# Nanobody variants against a creatinase N-terminal domain-containing protein

The site posed a mixed chemical problem: acidic side chains lay close to aromatic ones, so a binder had to accommodate both charge and nonpolar surface. The target was a creatinase N-terminal domain-containing protein from a marine sediment metagenome, and the binder was a nanobody (VHH). All structures and binding outcomes were computed, and nothing was measured.

Target sequence: MTTTRQDIRRWIIEGIERGATHVVIMCDTFDYEDYPVYIMPGEDPRDKASHENMQRPMECYDLRMDIDAQLNERRANHWDM

Starting nanobody: EVQLVESGGGLVQTGGSLRLSCTASGSPISLYRMGWYRQVPGTQYELVAGINPRGQIKYEDSVKGRFTISRDNAKNTLYLQMNSLKPEDTGMYYCAGLYKEIGSFSWGQGTQVTVSS

A model of the two together, with the target as the first chain:
């Protein structure tokens, strides 16, 4: 099942509420379900979203940047600290 | 947050059996994608068997037909029945859970399985 833009918007709102700087959309290739990984201040999204068995990073949103612009991109790849 | 404690490891001869248990507290394991992972020293962790909240189960190819994952949601416990054990099954076995609502991954401390010739 493909993650929808509404799913991503919901996760972005949650990330903002948690004080995250980024949200990584991660795919669990066990069952191909996507889930959010919230990156907190001081963390590097590339380190925290690194691959483990059956996990695949799909997108990264920078919550400090324009959210609507990122949602209009074909694929968000905003991995900079 | 879920806390996971493994038990049931030990020394067993080739062809023997062991049953691993993983007792969870703090959260129902029915909400988690659960798995048994193993590590031989000097290697990467590998998923041996997994079960998700919908009850879908998958095994690593080398253990299919020999290992059975199961869970008892009432006891908040995950099991791994290991039959027809081989020396290559030797390793530290970890219970792990992924709660996808927040991307929370939790690991136990592991239980040693040693299979002798």
């Amino acid at each position: 099942m493909t993650t929808t833009r509404q799913d991503i918007r919901r996760w972005i709102i949650e990330g903002i509420e948690r004080g995250a700087t980024h949200v990584v959309i991660m795919c669990d290739t066990f069952d191909y379900e996507d889930y959010p990984v919230y990156i907190m201040p001081g963390e590097d999204p590339r380190d925290k979203a690194s691959h483990e068995n059956m996990q695949r990073p799909m997108e990264c949103y920078d919550l400090r940047m324009d959210i609507d612009a990122q949602l209009n991109e074909r694929r968000a790849n905003h991995w900079d600290m | 947050e879920v806390q996971l404690v493994e038990s049931g490891g030990g020394l067993v001869q080739t062809g023997g059996s062991l049953r691993l248990s993983c007792t969870a507290s703090g959260s129902p394991i029915s909400l988690y994608r659960m798995g048994w992972y193993r590590q031989v020293p000097g290697t990467q962790y590998e998923l041996v068997a997994g079960i998700n909240p919908r009850g879908q189960i998958k095994y690593e190819d080398s253990v299919k037909g020999r290992f059975t994952i199961s869970r008892d949601n009432a006891k908040n416990t995950l099991y791994l029945q290991m039959n027809s054990l081989k020396p290559e099954d030797t390793g530290m076995y970890y219970c792990a859970g992924l709660y996808k609502e927040i991307g929370s991954f939790s690991w136990g401390q592991g239980t040693q399985v040693t299979v002798s010739s």

Numbering is sequential along each chain, without an antibody scheme. In the starting model, binder Arg33, Arg54 and Lys100 formed salt bridges within the target's acidic cluster of Asp28, Asp31 and Glu33. Binder Arg33, Leu47, Asn52 and Lys58 surrounded target Phe30. Each variant was made from, and compared with, the current lead, initially this starting design.

## 1. Leu98 to Arg

Changing Leu98 to Arg in CDR3 greatly destabilized the predicted complex, leaving no reliable pose. Leucine had rested against target Asp28 and Tyr35. Despite the acid nearby, a long, charged side chain apparently fitted this spot poorly.

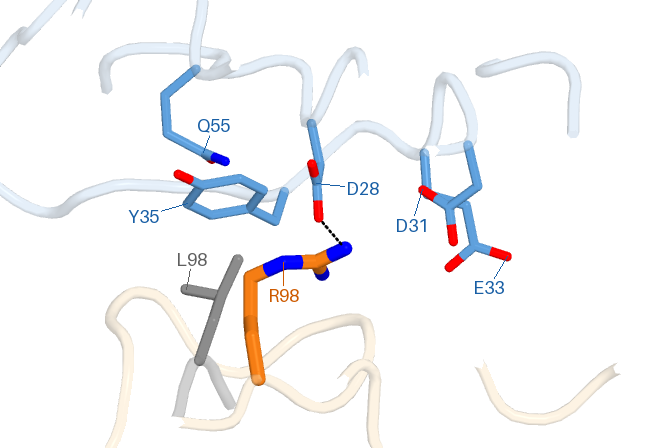
Leu98 to Arg near target Asp28 and Tyr35, with the old side chain gray, the new one orange and target residues blue. Throughout, dashed lines are the polar contacts of just the one model drawn; the discussion ignores those that don't recur across predictions.

## 2. Gly103 to Ser

Gly103 to Ser in CDR3 left predicted affinity about as it was. A backbone hydrogen bond to target Pro36 gave way to contact with Val37. New hydrogen bonds from binder Arg33, Tyr37 and Gly97 to target Asn53 may have compensated. The lead kept glycine.

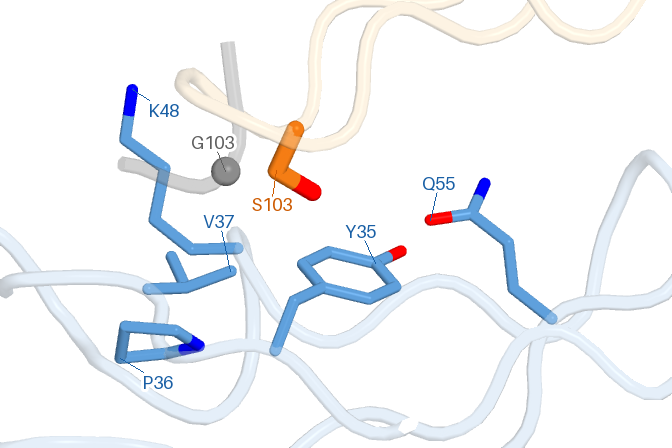
Gly103 to Ser near target Pro36 and Val37.

## 3. Lys58 to Tyr and Leu98 to Ala

With Lys58 to Tyr in CDR2 and Leu98 to Ala, the modeled complex weakened sharply and could not be placed with confidence. Lysine had touched target Phe30 and hydrogen-bonded to its backbone, while alanine offered less packing surface than leucine. Either change could have been responsible.

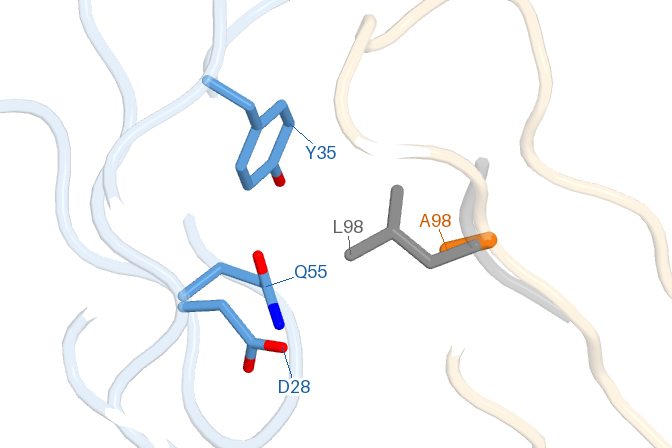
Leu98 to Ala, overlaid on the earlier pose, near target Asp28 and Tyr35.

## 4. Ile51 to Thr and Glu101 to Arg

When Ile51 to Thr in CDR2 and Glu101 to Arg in CDR3 were modeled, the complex was stabilized, and both entered the lead. Position 51 only grazed target Phe30 before and after. Glu101 had brushed target Pro36 and Tyr38, whereas arginine formed a salt bridge with Glu14, though close to the like-charged Arg18. The bridge was a plausible cause, but neither change was tested alone.

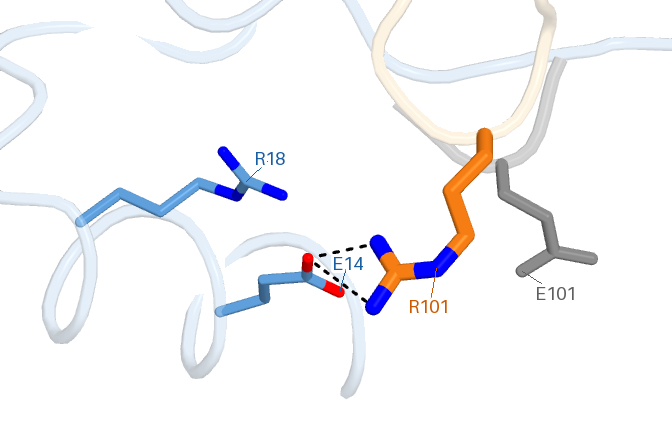
Glu101 to Arg near target Glu14 and Arg18.

## 5. Arg33 to Lys and Asn52 to Ser

Arg33 to Lys in CDR1, with Asn52 to Ser in CDR2, strongly destabilized the predicted complex, and no dependable pose emerged. Both original residues had touched target Phe30, with arginine also pairing with Asp28 and asparagine hydrogen-bonding to Asp31. Keeping charge and polarity was not enough, perhaps because both replacements were shorter.

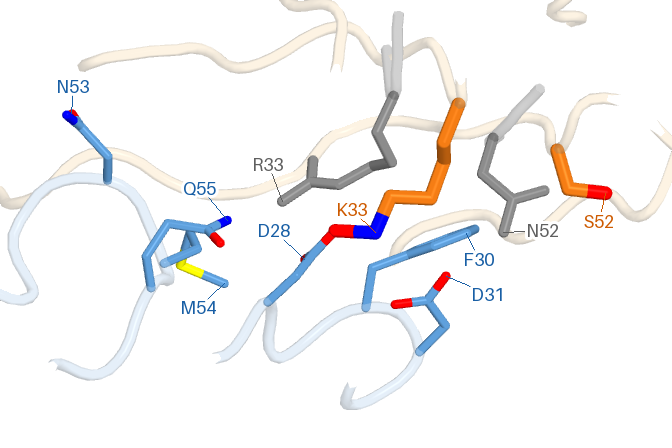
Arg33 to Lys and Asn52 to Ser near target Asp28, Phe30 and Asp31.

## 6. Gly50 to Val

Gly50 to Val in CDR2 weakened predicted affinity. Valine pressed against target Phe30, which glycine had scarcely reached. Some neighbors gained contacts, but binder Leu47 and Lys58 lost their packing and hydrogen bond, respectively, with Phe30, and Leu98 left target Asp28. The added bulk seemed to disturb the fit.

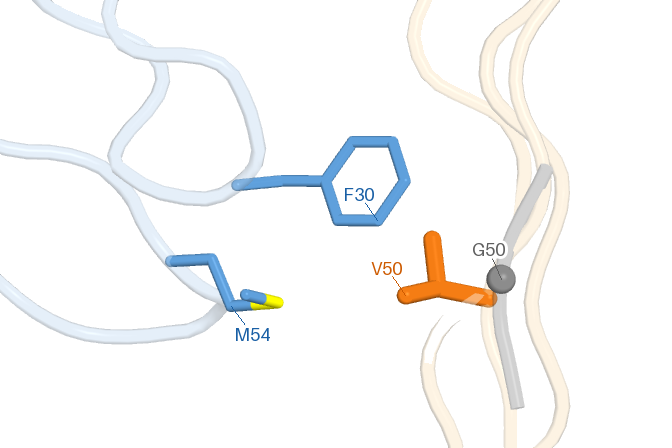
Gly50 to Val near target Phe30 and Met54.

## 7. Arg33 to Asn and Thr51 to Arg

Owing to Arg33 to Asn and Thr51 to Arg, the predicted complex weakened greatly and had no trustworthy pose. Neutral asparagine could not replace the salt bridge to target Asp28, and position 51 had been only marginally in contact with Phe30. Their separate effects remained unknown.

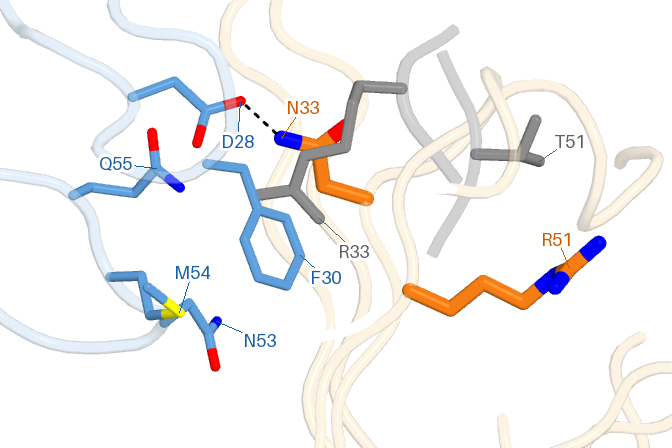
Arg33 to Asn and Thr51 to Arg near target Asp28 and Phe30.

## 8. Lys100 to His

When Lys100 to His was modeled in CDR3, the complex was destabilized. Lysine had bridged target Asp28, Asp31 and Glu33, whereas the shorter, mostly neutral histidine retained only packing against Tyr35. The backbone bond from binder Gly103 to target Pro36 also disappeared.

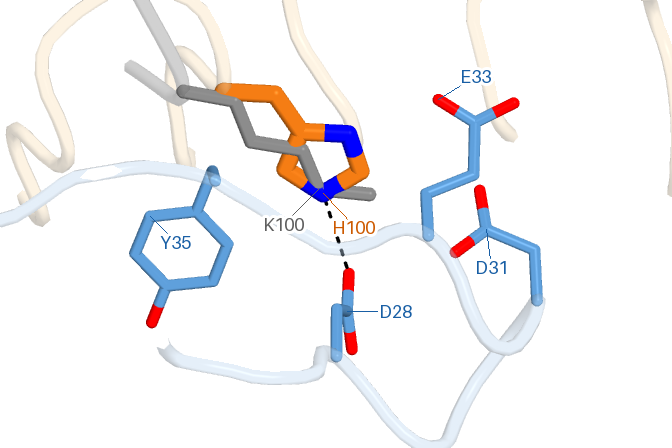
Lys100 to His near target Asp28, Asp31, Glu33 and Tyr35.

## 9. Phe105 to Tyr

Phe105 to Tyr in CDR3 destabilized the computed complex. Phenylalanine had lain against target Asn53, but tyrosine only skimmed Glu52, Asn53 and Gln55. Binder Arg33 and Tyr37 gained hydrogen bonds to target Asn53, while binder Leu47 lost target Phe30. The hydroxyl may have displaced the ring.

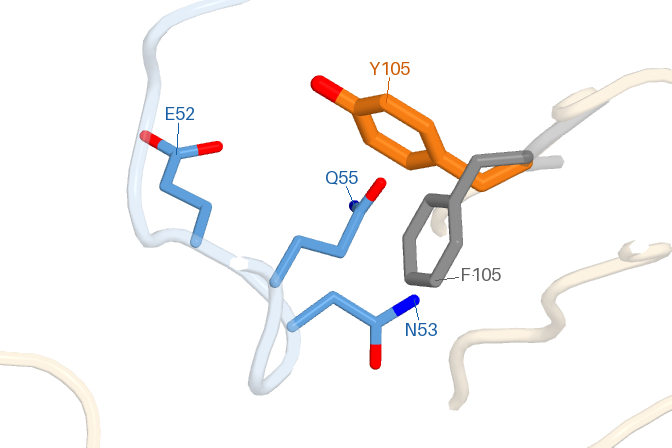
Phe105 to Tyr near target Glu52, Asn53 and Gln55.

## 10. Gly103 to Thr

Gly103 to Thr sharply reduced predicted affinity, leaving the pose uncertain. Glycine had made the backbone bond to target Pro36. Since serine was tolerated, threonine's branching probably demanded too much room or restricted the loop.

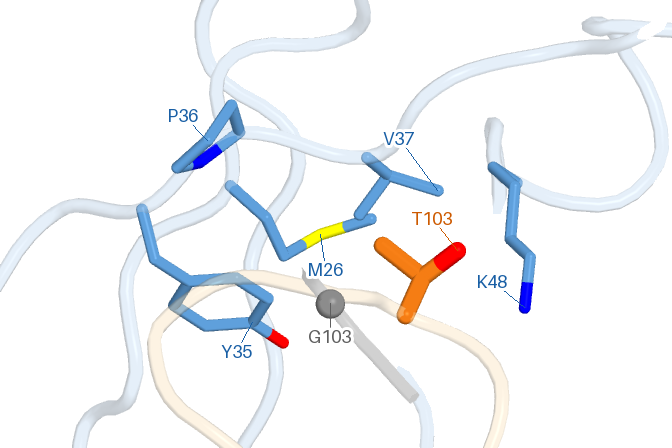
Gly103 to Thr, overlaid on the earlier pose, near target Pro36 and Val37.

## 11. Thr51 to Lys

With Thr51 to Lys, the modeled complex weakened. Both residues merely grazed target Phe30, so local contacts did not explain the result. Farther away, binder Leu98 gained target Gln55, but binder Gly103 and Phe105 lost their contacts with target Pro36 and Asn53.

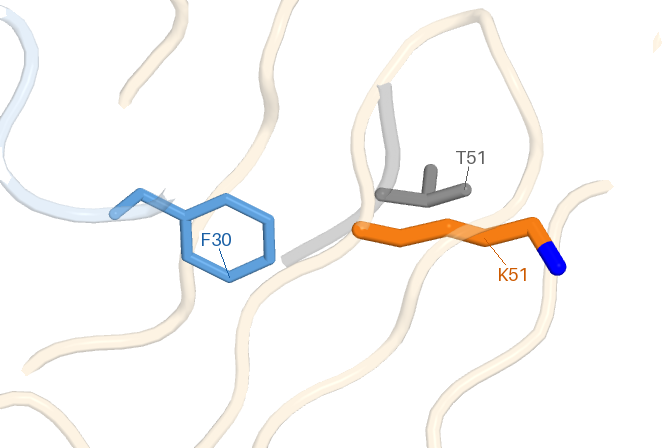
Thr51 to Lys near target Phe30.

## 12. Lys100 to Gly

When Lys100 to Gly was modeled, the complex was severely destabilized and no credible pose remained. Glycine could supply neither the charge for the target's acidic cluster nor the packing against Tyr35 that histidine had preserved, which may explain the larger loss.

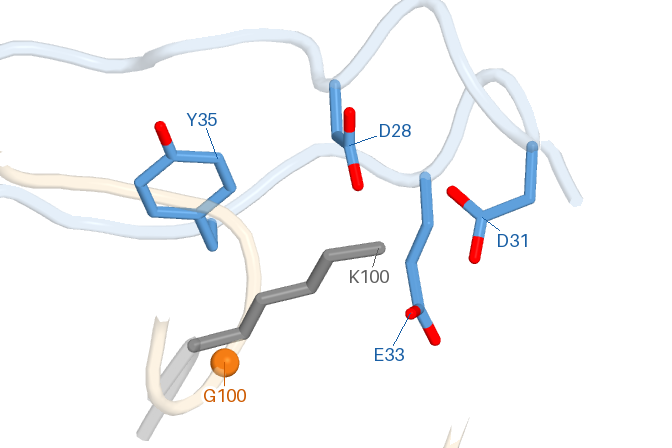
Lys100 to Gly, overlaid on the earlier pose, near target Asp28, Asp31, Glu33 and Tyr35.

## 13. Gln56 to Leu

Gln56 to Leu in CDR2 stabilized the predicted complex and was carried forward. Glutamine had made little contact with target Phe30 and Asp31, whereas leucine packed against both. Its nonpolar side chain likely covered the aromatic ring better.

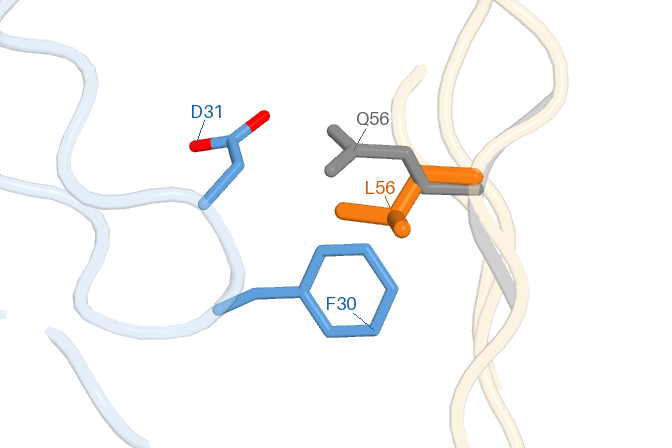
Gln56 to Leu near target Phe30 and Asp31.

## 14. Asn52 to Asp

Asn52 to Asp lowered predicted affinity. Contact with target Phe30 survived, but the hydrogen bond to Asp31 was replaced by two negative charges close together. With shape almost unchanged, repulsion and the missing donor were the likely causes.

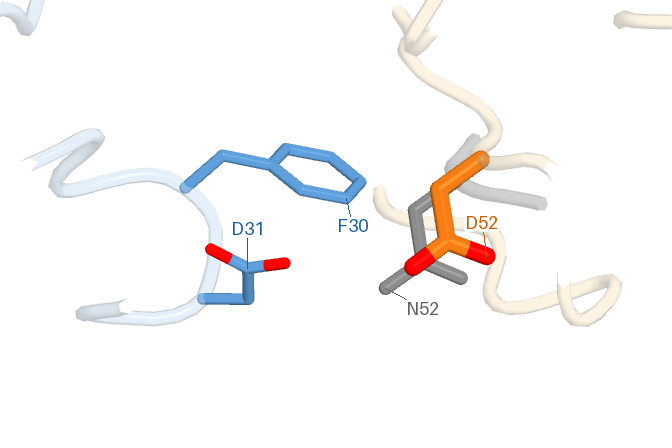
Asn52 to Asp near target Phe30 and Asp31.

## 15. Phe105 to Trp

Owing to Phe105 to Trp, the predicted complex strengthened, and this variant became the current lead. Tryptophan kept the packing against target Asn53 and extended it to Gln55. Its broad ring system apparently provided coverage that tyrosine's hydroxyl had not.

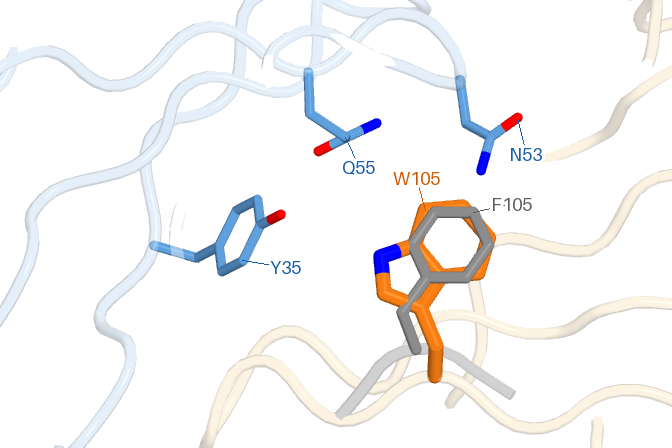
Phe105 to Trp near target Asn53 and Gln55.

## 16. Gly50 to Asn

When Gly50 to Asn was modeled, the complex was greatly destabilized. Asparagine made fuller contact with target Phe30, but binder Leu47 lost target Phe30 and Met54, and binder Leu98 lost target Asp28. As with valine, crowding seemed likely, perhaps worsened by a polar amide beside the ring.

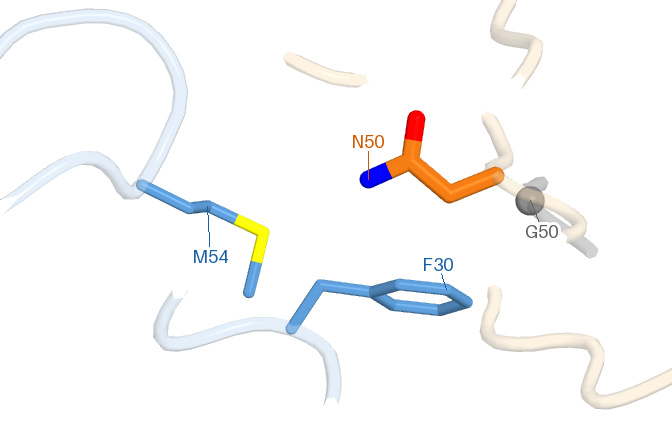
Gly50 to Asn near target Phe30 and Met54.

## 17. Arg33 to Tyr and Lys100 to Asp

Arg33 to Tyr with Lys100 to Asp heavily destabilized the predicted complex, yielding no reliable pose. Together they removed both positive partners of target Asp28 and put a negative charge where lysine had met the acidic cluster. Their individual costs could not be separated.

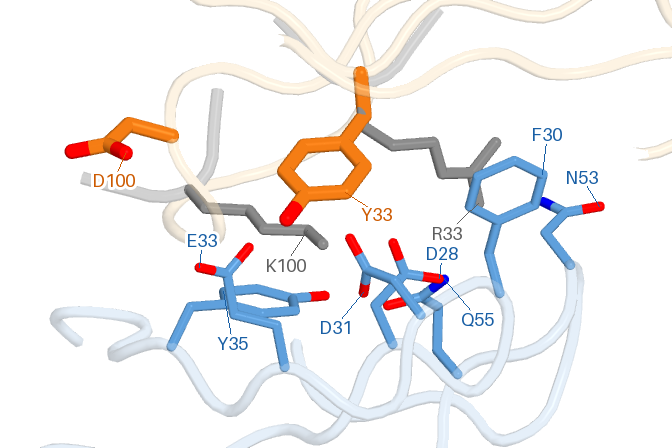
Arg33 to Tyr and Lys100 to Asp, overlaid on the earlier pose, near target Asp28, Asp31 and Glu33.

## 18. Ile102 to Val

Ile102 to Val in CDR3 left predicted affinity essentially unchanged. Both residues rested against target Tyr38, suggesting that the extra carbon mattered little. The lead kept isoleucine.

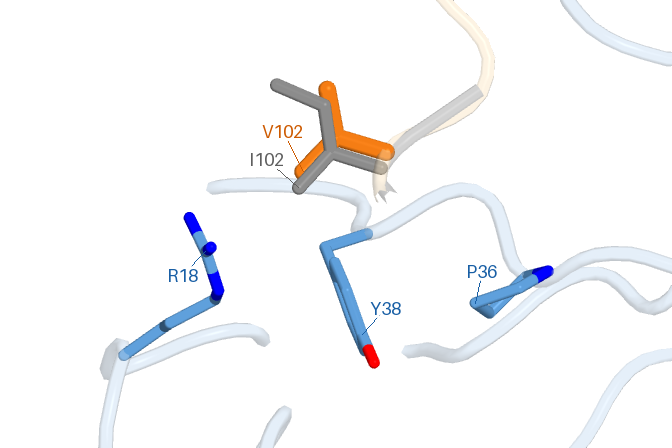
Ile102 to Val near target Tyr38.

## 19. Lys100 to Pro

With Lys100 to Pro, the modeled complex weakened. Proline touched target Glu33 but made none of lysine's salt bridges. Binder Leu56 and Ile102 lost target Asp31 and Tyr38. New contacts, including those from binder Arg101 to target Thr3 and Asp7, apparently compensated only in part.

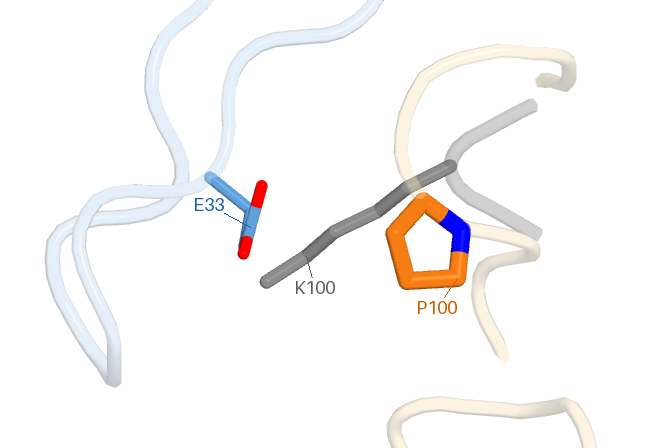
Lys100 to Pro near target Glu33, with the old binder overlaid on the new pose.

## The best design

The best design was variant 15, carrying Ile51 to Thr, Gln56 to Leu, Glu101 to Arg and Phe105 to Trp. It was predicted to bind far better than the start, with a confidently modeled interface.

Final nanobody: EVQLVESGGGLVQTGGSLRLSCTASGSPISLYRMGWYRQVPGTQYELVAGTNPRGLIKYEDSVKGRFTISRDNAKNTLYLQMNSLKPEDTGMYYCAGLYKRIGSWSWGQGTQVTVSS

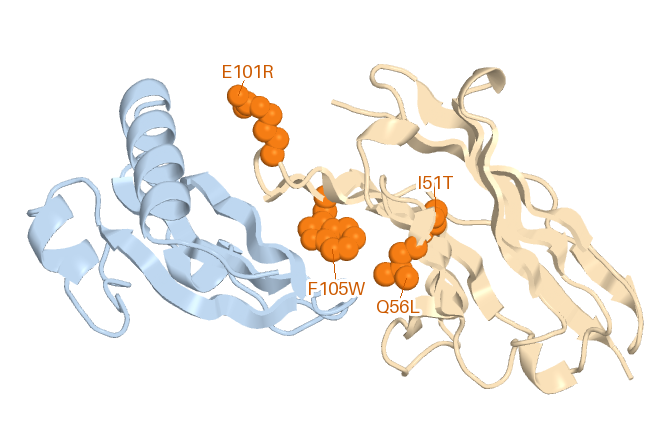
The whole final complex, with the target pale blue, the binder pale orange and the changed side chains as orange spheres.

## What this target wants from a binder

The predictions favored long, positive side chains facing target Asp28, Asp31 and Glu33. Binder Lys100 had the clearest support, since every replacement fared worse. Arg33 and Arg54 also formed salt bridges there, although the former was changed only in pairs and the latter never. Position 52 suited a neutral hydrogen-bond donor, and Arg101 offered a plausible extra bridge to target Glu14.

Around target Phe30, the models favored packing from binder Leu47, Leu56 and Lys58, with Gly50 leaving room. In CDR3 they favored Leu98 against target Tyr35, Ile or Val at 102 against target Tyr38, Gly or Ser at 103, and Trp105 across target Asn53 and Gln55.

They disfavored negative charge beside the acidic cluster, bulk at binder position 50, Lys at 51, Arg at 98, Thr at 103 and Tyr at 105.